Interviewer: The site on the Barwin domain of pro-hevein, from Hevea brasiliensis, mixes a loop leucine and aromatic rings with polar and charged groups. A binder has to cover the greasy parts while leaving the polar ones with partners or water. Ours is a nanobody.

The target sequence is: GSASNVLATYHLYNSQDHGWDLNAASAYCSTWDANKPYSWRSKYGWTAFCGPVGAHGQSSCGKCLSVTNTGTGAKTTVRIVDQCSNGGLDLDVNVFRQLDTDGKGYERGHITVNYQFVDCGD

The starting nanobody is: ELQLVESGGGLVQAGGSLTVSCAASGRLSSYDYLGWSRQAPGKERELVAVIAHNGGTAYADTVKGRFTISRDNAKNTLYLQMNSLKPEDTAMYYCAAKRRHTFGWQYWGQGTQVTVSG

How do they meet?

Designer: Every structure and outcome here is a computed view of the interface, with no laboratory measurement behind it. Numbering runs sequentially along each chain, without an antibody scheme.

The binder's Y33, V50, A52 and A58 surround target L12. Its framework residues S37, R45 and L47 meet target E107, and its D61 forms a salt bridge with target R97. CDR3 stretches from target D90 to H110.

Interviewer: What happens with F103Y in CDR3?

Designer: The phenylalanine rests against target L7, T9, N86 and H110, and its backbone hydrogen-bonds to H110. Adding a hydroxyl is predicted to be harmless. Tyrosine keeps L7 and H110, including a hydrogen bond to the latter, but leaves T9 and N86, which suggests those contacts are dispensable. The starting sequence remains the working design.

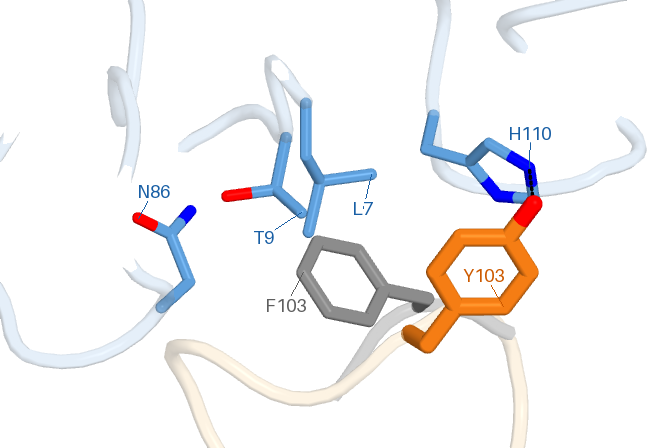
F103Y beside target L7, T9, N86 and H110, with the old side chain gray, the new one orange and target residues blue. Throughout, dashed lines are the polar contacts of just the one model drawn; a bond that most other predictions lack is treated as absent in the text.

Interviewer: And F103Q, which takes the ring away from that same patch?

Designer: It is computed to be neutral. Glutamine touches target L7 and preserves the backbone bond to H110, so an aromatic ring seems optional. F103 stays.

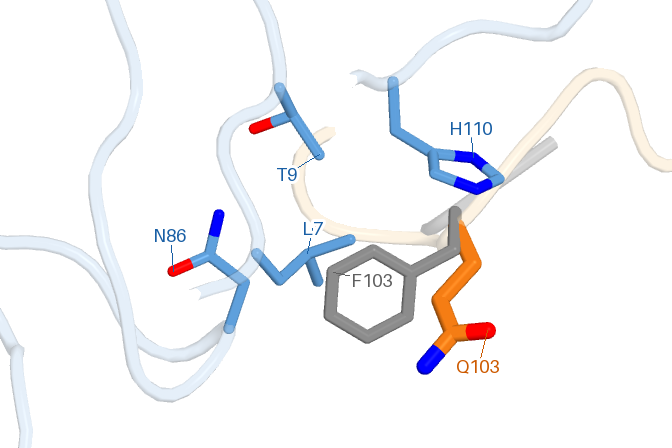
F103Q with target L7, T9, N86 and H110.

Interviewer: What about G56D in CDR2?

Designer: The glycine only grazes target L12 and N14. This variant brings a large predicted gain. Aspartate lies against target L12 and H18 and hydrogen-bonds to the histidine, while binder E44 gains a salt bridge to target K104. That bridge also appears in both neutral variants at 103, so the likelier explanation is a side chain reaching previously unused surface. G56D enters the working design.

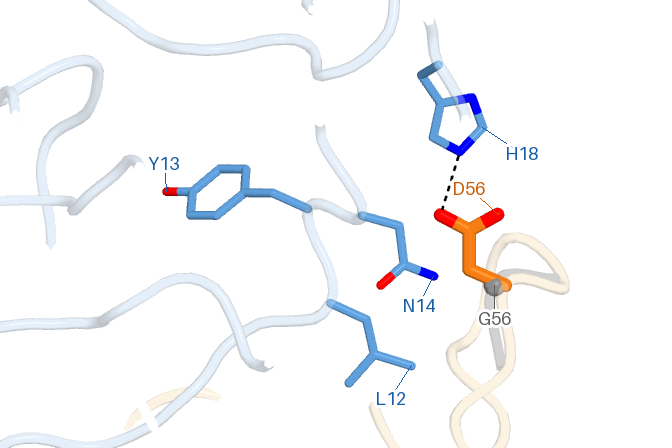
G56D near target L12, Y13, N14 and H18.

Interviewer: How does D56Y/H101S compare?

Designer: D56 has those L12 and H18 contacts, while H101 in CDR3 touches target C84 and D90 and hydrogen-bonds to S85 and D90. Predicted binding is about unchanged. Tyrosine spreads across target L12, Y13, N14 and H18 without the hydrogen bond, and serine touches only target N86. Broader packing may offset lost polar bonds, but the two effects can't be separated. Neither edit is kept.

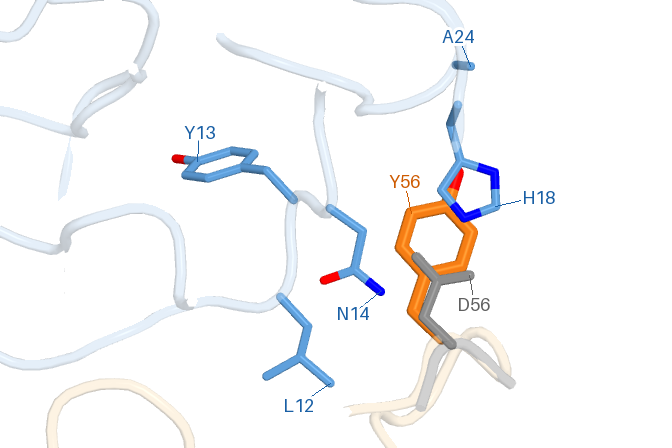
D56Y among target L12, Y13, N14, H18 and A24.

Interviewer: What does V50Q do?

Designer: This CDR2 valine sits against target L12. Replacing it is predicted to be very harmful. The nanobody has no reliable modelled placement, so new contacts can't be described. A longer, polar side chain plausibly fits badly in the hydrophobic cluster around the leucine. V50 stays.

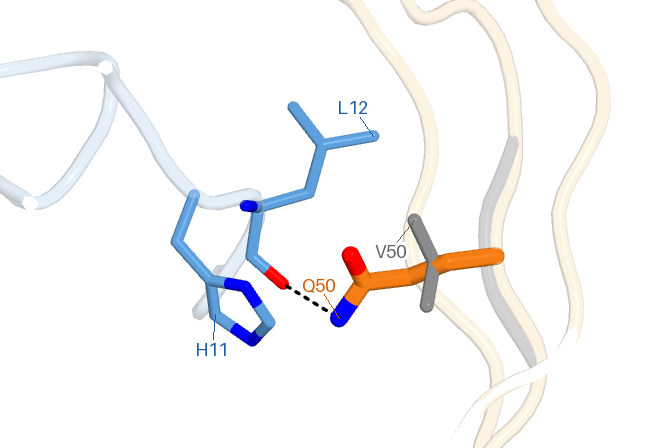
V50Q near target H11 and L12, with the old binder superimposed on the new pose.

Interviewer: And T57N, also in CDR2?

Designer: The threonine hydrogen-bonds to target N14 through its backbone. The edit is computed to make little difference. Asparagine keeps that bond, as one might expect of a main-chain interaction, although binder R45 loses a salt bridge to target E107. The working design is unchanged.

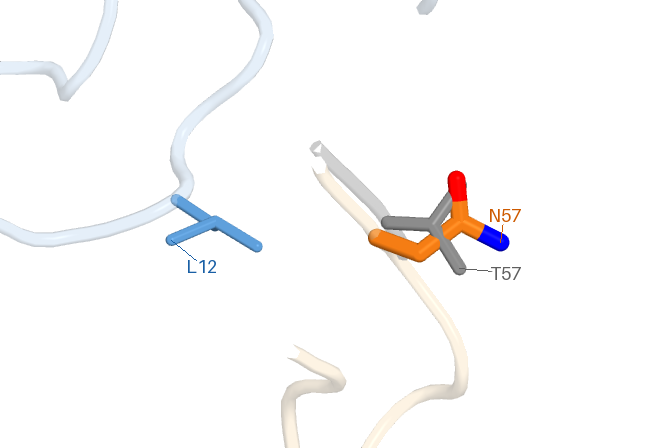
T57N beside target L12.

Interviewer: What comes of H101Q/T102S in CDR3?

Designer: H101 contacts target C84, S85 and D90, whereas T102 just brushes target T9 and G109. Together the edits are predicted to boost binding. Glutamine fits against target C84, N86 and D90, hydrogen-bonding to S85 and to the backbone of S85 and N86. Serine stays as peripheral as threonine. A flexible amide may suit that loop's main-chain groups, though neither edit is isolated. Both are carried forward.

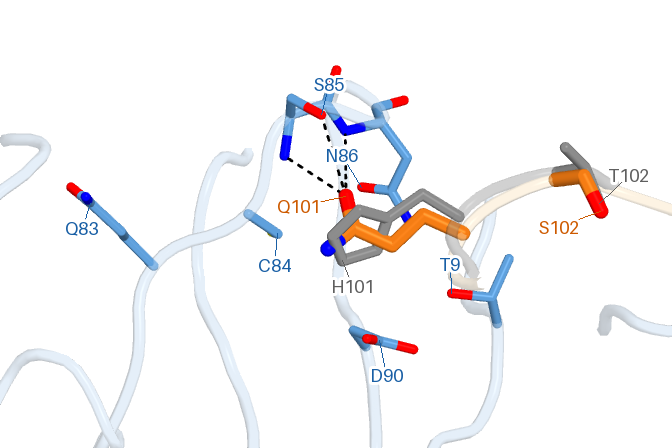
H101Q/T102S with target T9, Q83, C84, S85, N86 and D90.

Interviewer: How does T57Y fare?

Designer: In the current working design, T57 makes only glancing contact with target L12 and N14. Tyrosine is predicted to be harmless, with no advantage. Its backbone bonds to N14, while packing slips between binder A52 and target L12, and between binder Q101 and target N86. Side-chain identity seems to matter little here, and T57 remains.

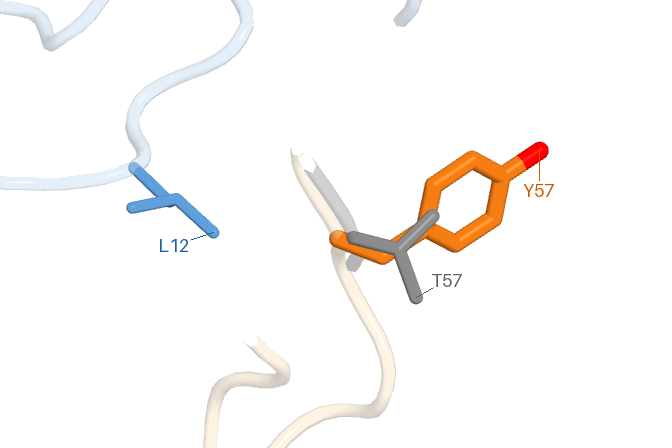
T57Y beside target L12.

Interviewer: What about R100S?

Designer: This CDR3 arginine forms salt bridges with target D82 and D90 and hydrogen bonds with H11 and Y13. The swap is computed to be favorable. Serine scarcely reaches H11 and D90. Elsewhere, binder T57 regains its backbone bond to target N14, and binder Y33 stops packing against target H11.

The contacts don't readily explain the result. Perhaps stripping water from arginine and immobilizing it costs more than its bonds repay. R100S joins the working design.

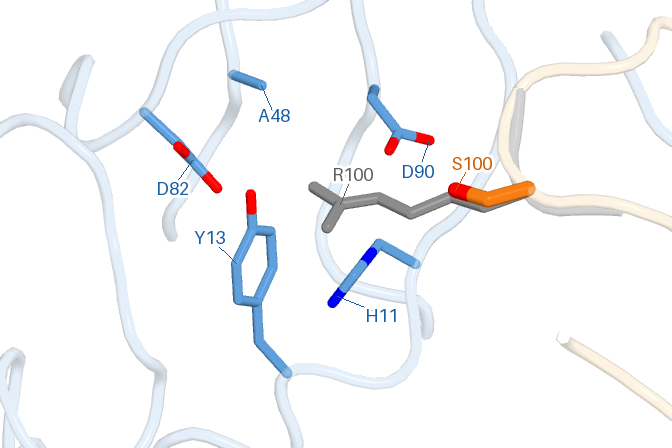
R100S among target H11, Y13, A48, D82 and D90.

Interviewer: And A52R/Q101H?

Designer: A52 in CDR2 touches target L12, and Q101 bonds to the target loop at S85 and N86. The pair gives a predicted loss. Arginine hydrogen-bonds to target H11 and the L12 backbone, and histidine to target D82, D90 and S85. However, the nanobody shifts: its Y33 loses packing against target L12, and its S37 and R45 lose contacts with target E107, which now has binder E46's like charge nearby. The new bonds may come at the expense of the overall fit. Neither edit can be blamed alone, and both are dropped.

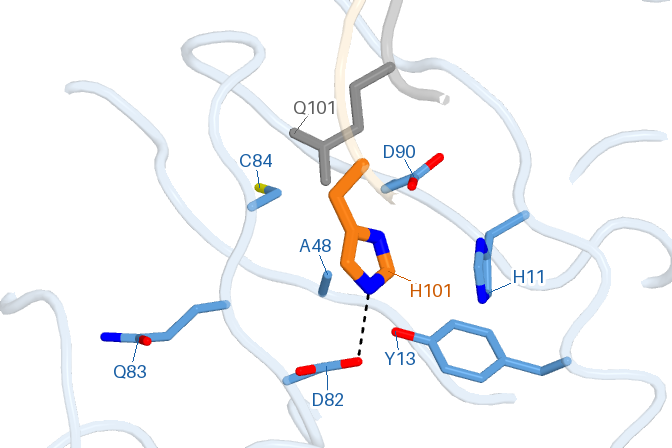
Q101H with target H11, Y13, A48, D82, Q83, C84 and D90.

Interviewer: What does F103I change?

Designer: The ring still covers target L7, T9, N86 and H110. Predicted binding holds about level. Isoleucine retains only the packing and backbone bond with H110, while binder K98 picks up target Y10. A hydrogen bond to H110 is common to these substitutions and may matter more than the ring. F103 is retained.

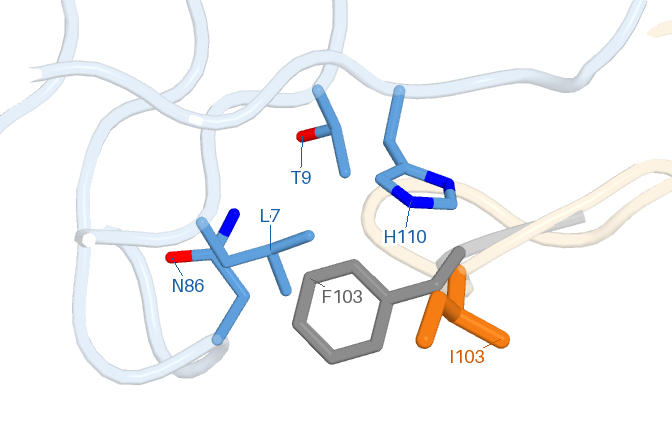
F103I near target L7, T9, N86 and H110.

Interviewer: And S100Q?

Designer: The serine is at the edge of contact with target H11 and D90. Lengthening it is computed to be neutral. Glutamine hardly engages them either, which suggests that this position needn't grip the target. S100 stays.

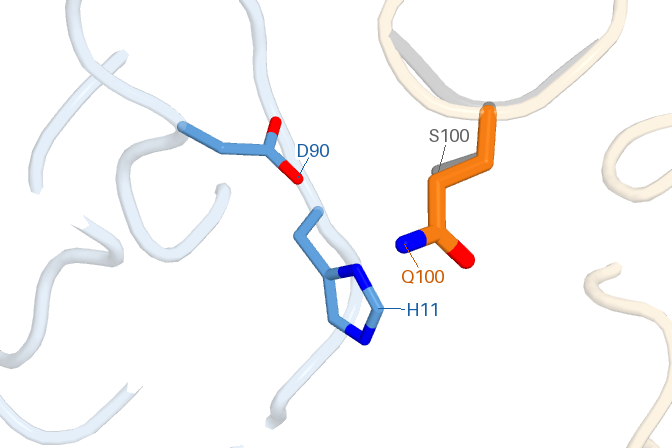
S100Q beside target H11 and D90.

Interviewer: What happens with A58Y/F103Q?

Designer: A58 in CDR2 lies against target L12, and F103 occupies its patch by target H110. The combination is predicted to diminish binding sharply, leaving no trustworthy arrangement to inspect. Since F103Q alone is neutral in the starting design, suspicion falls on tyrosine crowding L12, although A58Y never appears alone. Neither edit is adopted.

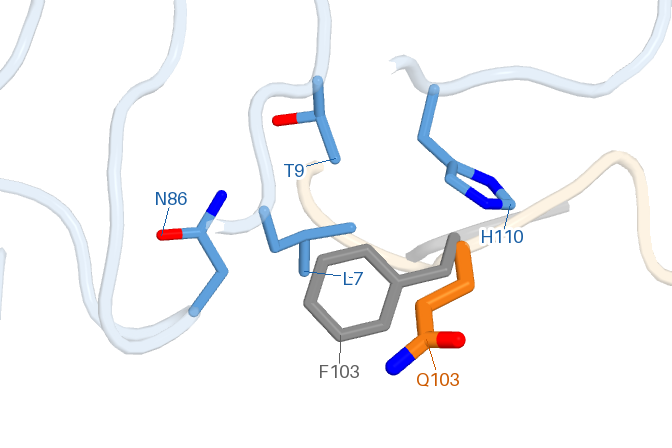
F103Q shown with target L7, T9, N86 and H110.

Interviewer: How about Y33M in CDR1?

Designer: The tyrosine presses against target L12 and hydrogen-bonds to its backbone and to H11. Methionine is computed to be strongly unfavorable. It touches target Y10 and L12 but makes neither bond. The binder also loses contacts from V50 to target Y106, D56 to target N14, and W105 to target Y10. Hydrophobic bulk apparently can't replace a ring that also positions a hydroxyl. Y33 stays.

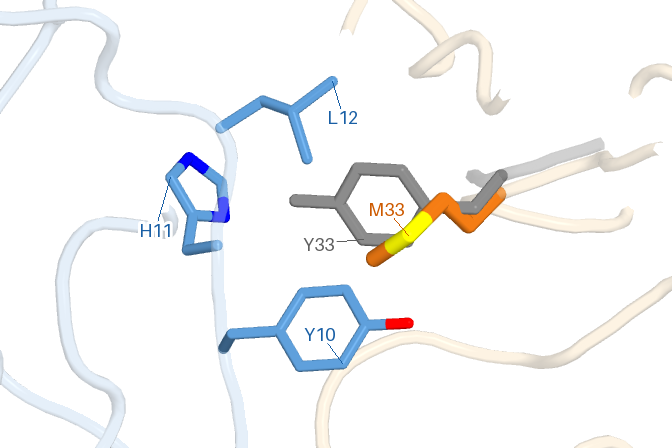
Y33M beside target Y10, H11 and L12.

Interviewer: Which design comes out best overall?

Designer: The one carrying G56D/R100S/H101Q/T102S, a large predicted gain over the start, with a confidently modelled interface.

Its sequence is: ELQLVESGGGLVQAGGSLTVSCAASGRLSSYDYLGWSRQAPGKERELVAVIAHNGDTAYADTVKGRFTISRDNAKNTLYLQMNSLKPEDTAMYYCAAKRSQSFGWQYWGQGTQVTVSG

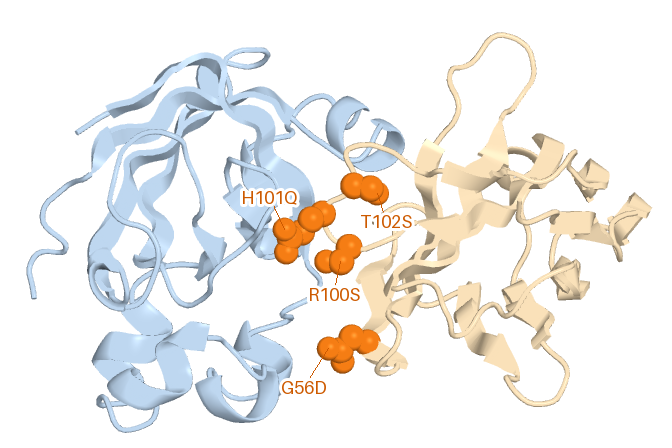
The whole final complex, with the target pale blue, the binder pale orange and side chains that differ from the start as orange spheres.

Interviewer: So what does this target want from a binder?

Designer: The predictions favor a close fit around target L12: compact nonpolar side chains at binder positions 50, 52 and 58, and a tyrosine at 33 that both packs and hydrogen-bonds. Position 56 benefits from a side chain that reaches target H18, as aspartate does. Binder S37, R45 and L47 hold target E107, and binder Y59 and D61 hold target R97, though no edit probes those positions.

In CDR3, they favor an uncharged polar residue over arginine at 100, and glutamine at 101 together with serine at 102. Positions 57 and 103 tolerate varied side chains, probably because they can bond through their backbones. Avoid polar or bulky replacements in the nonpolar cluster around L12, removing the hydrogen bonds of binder Y33, and adding local bonds that disturb the framework's fit against target E107.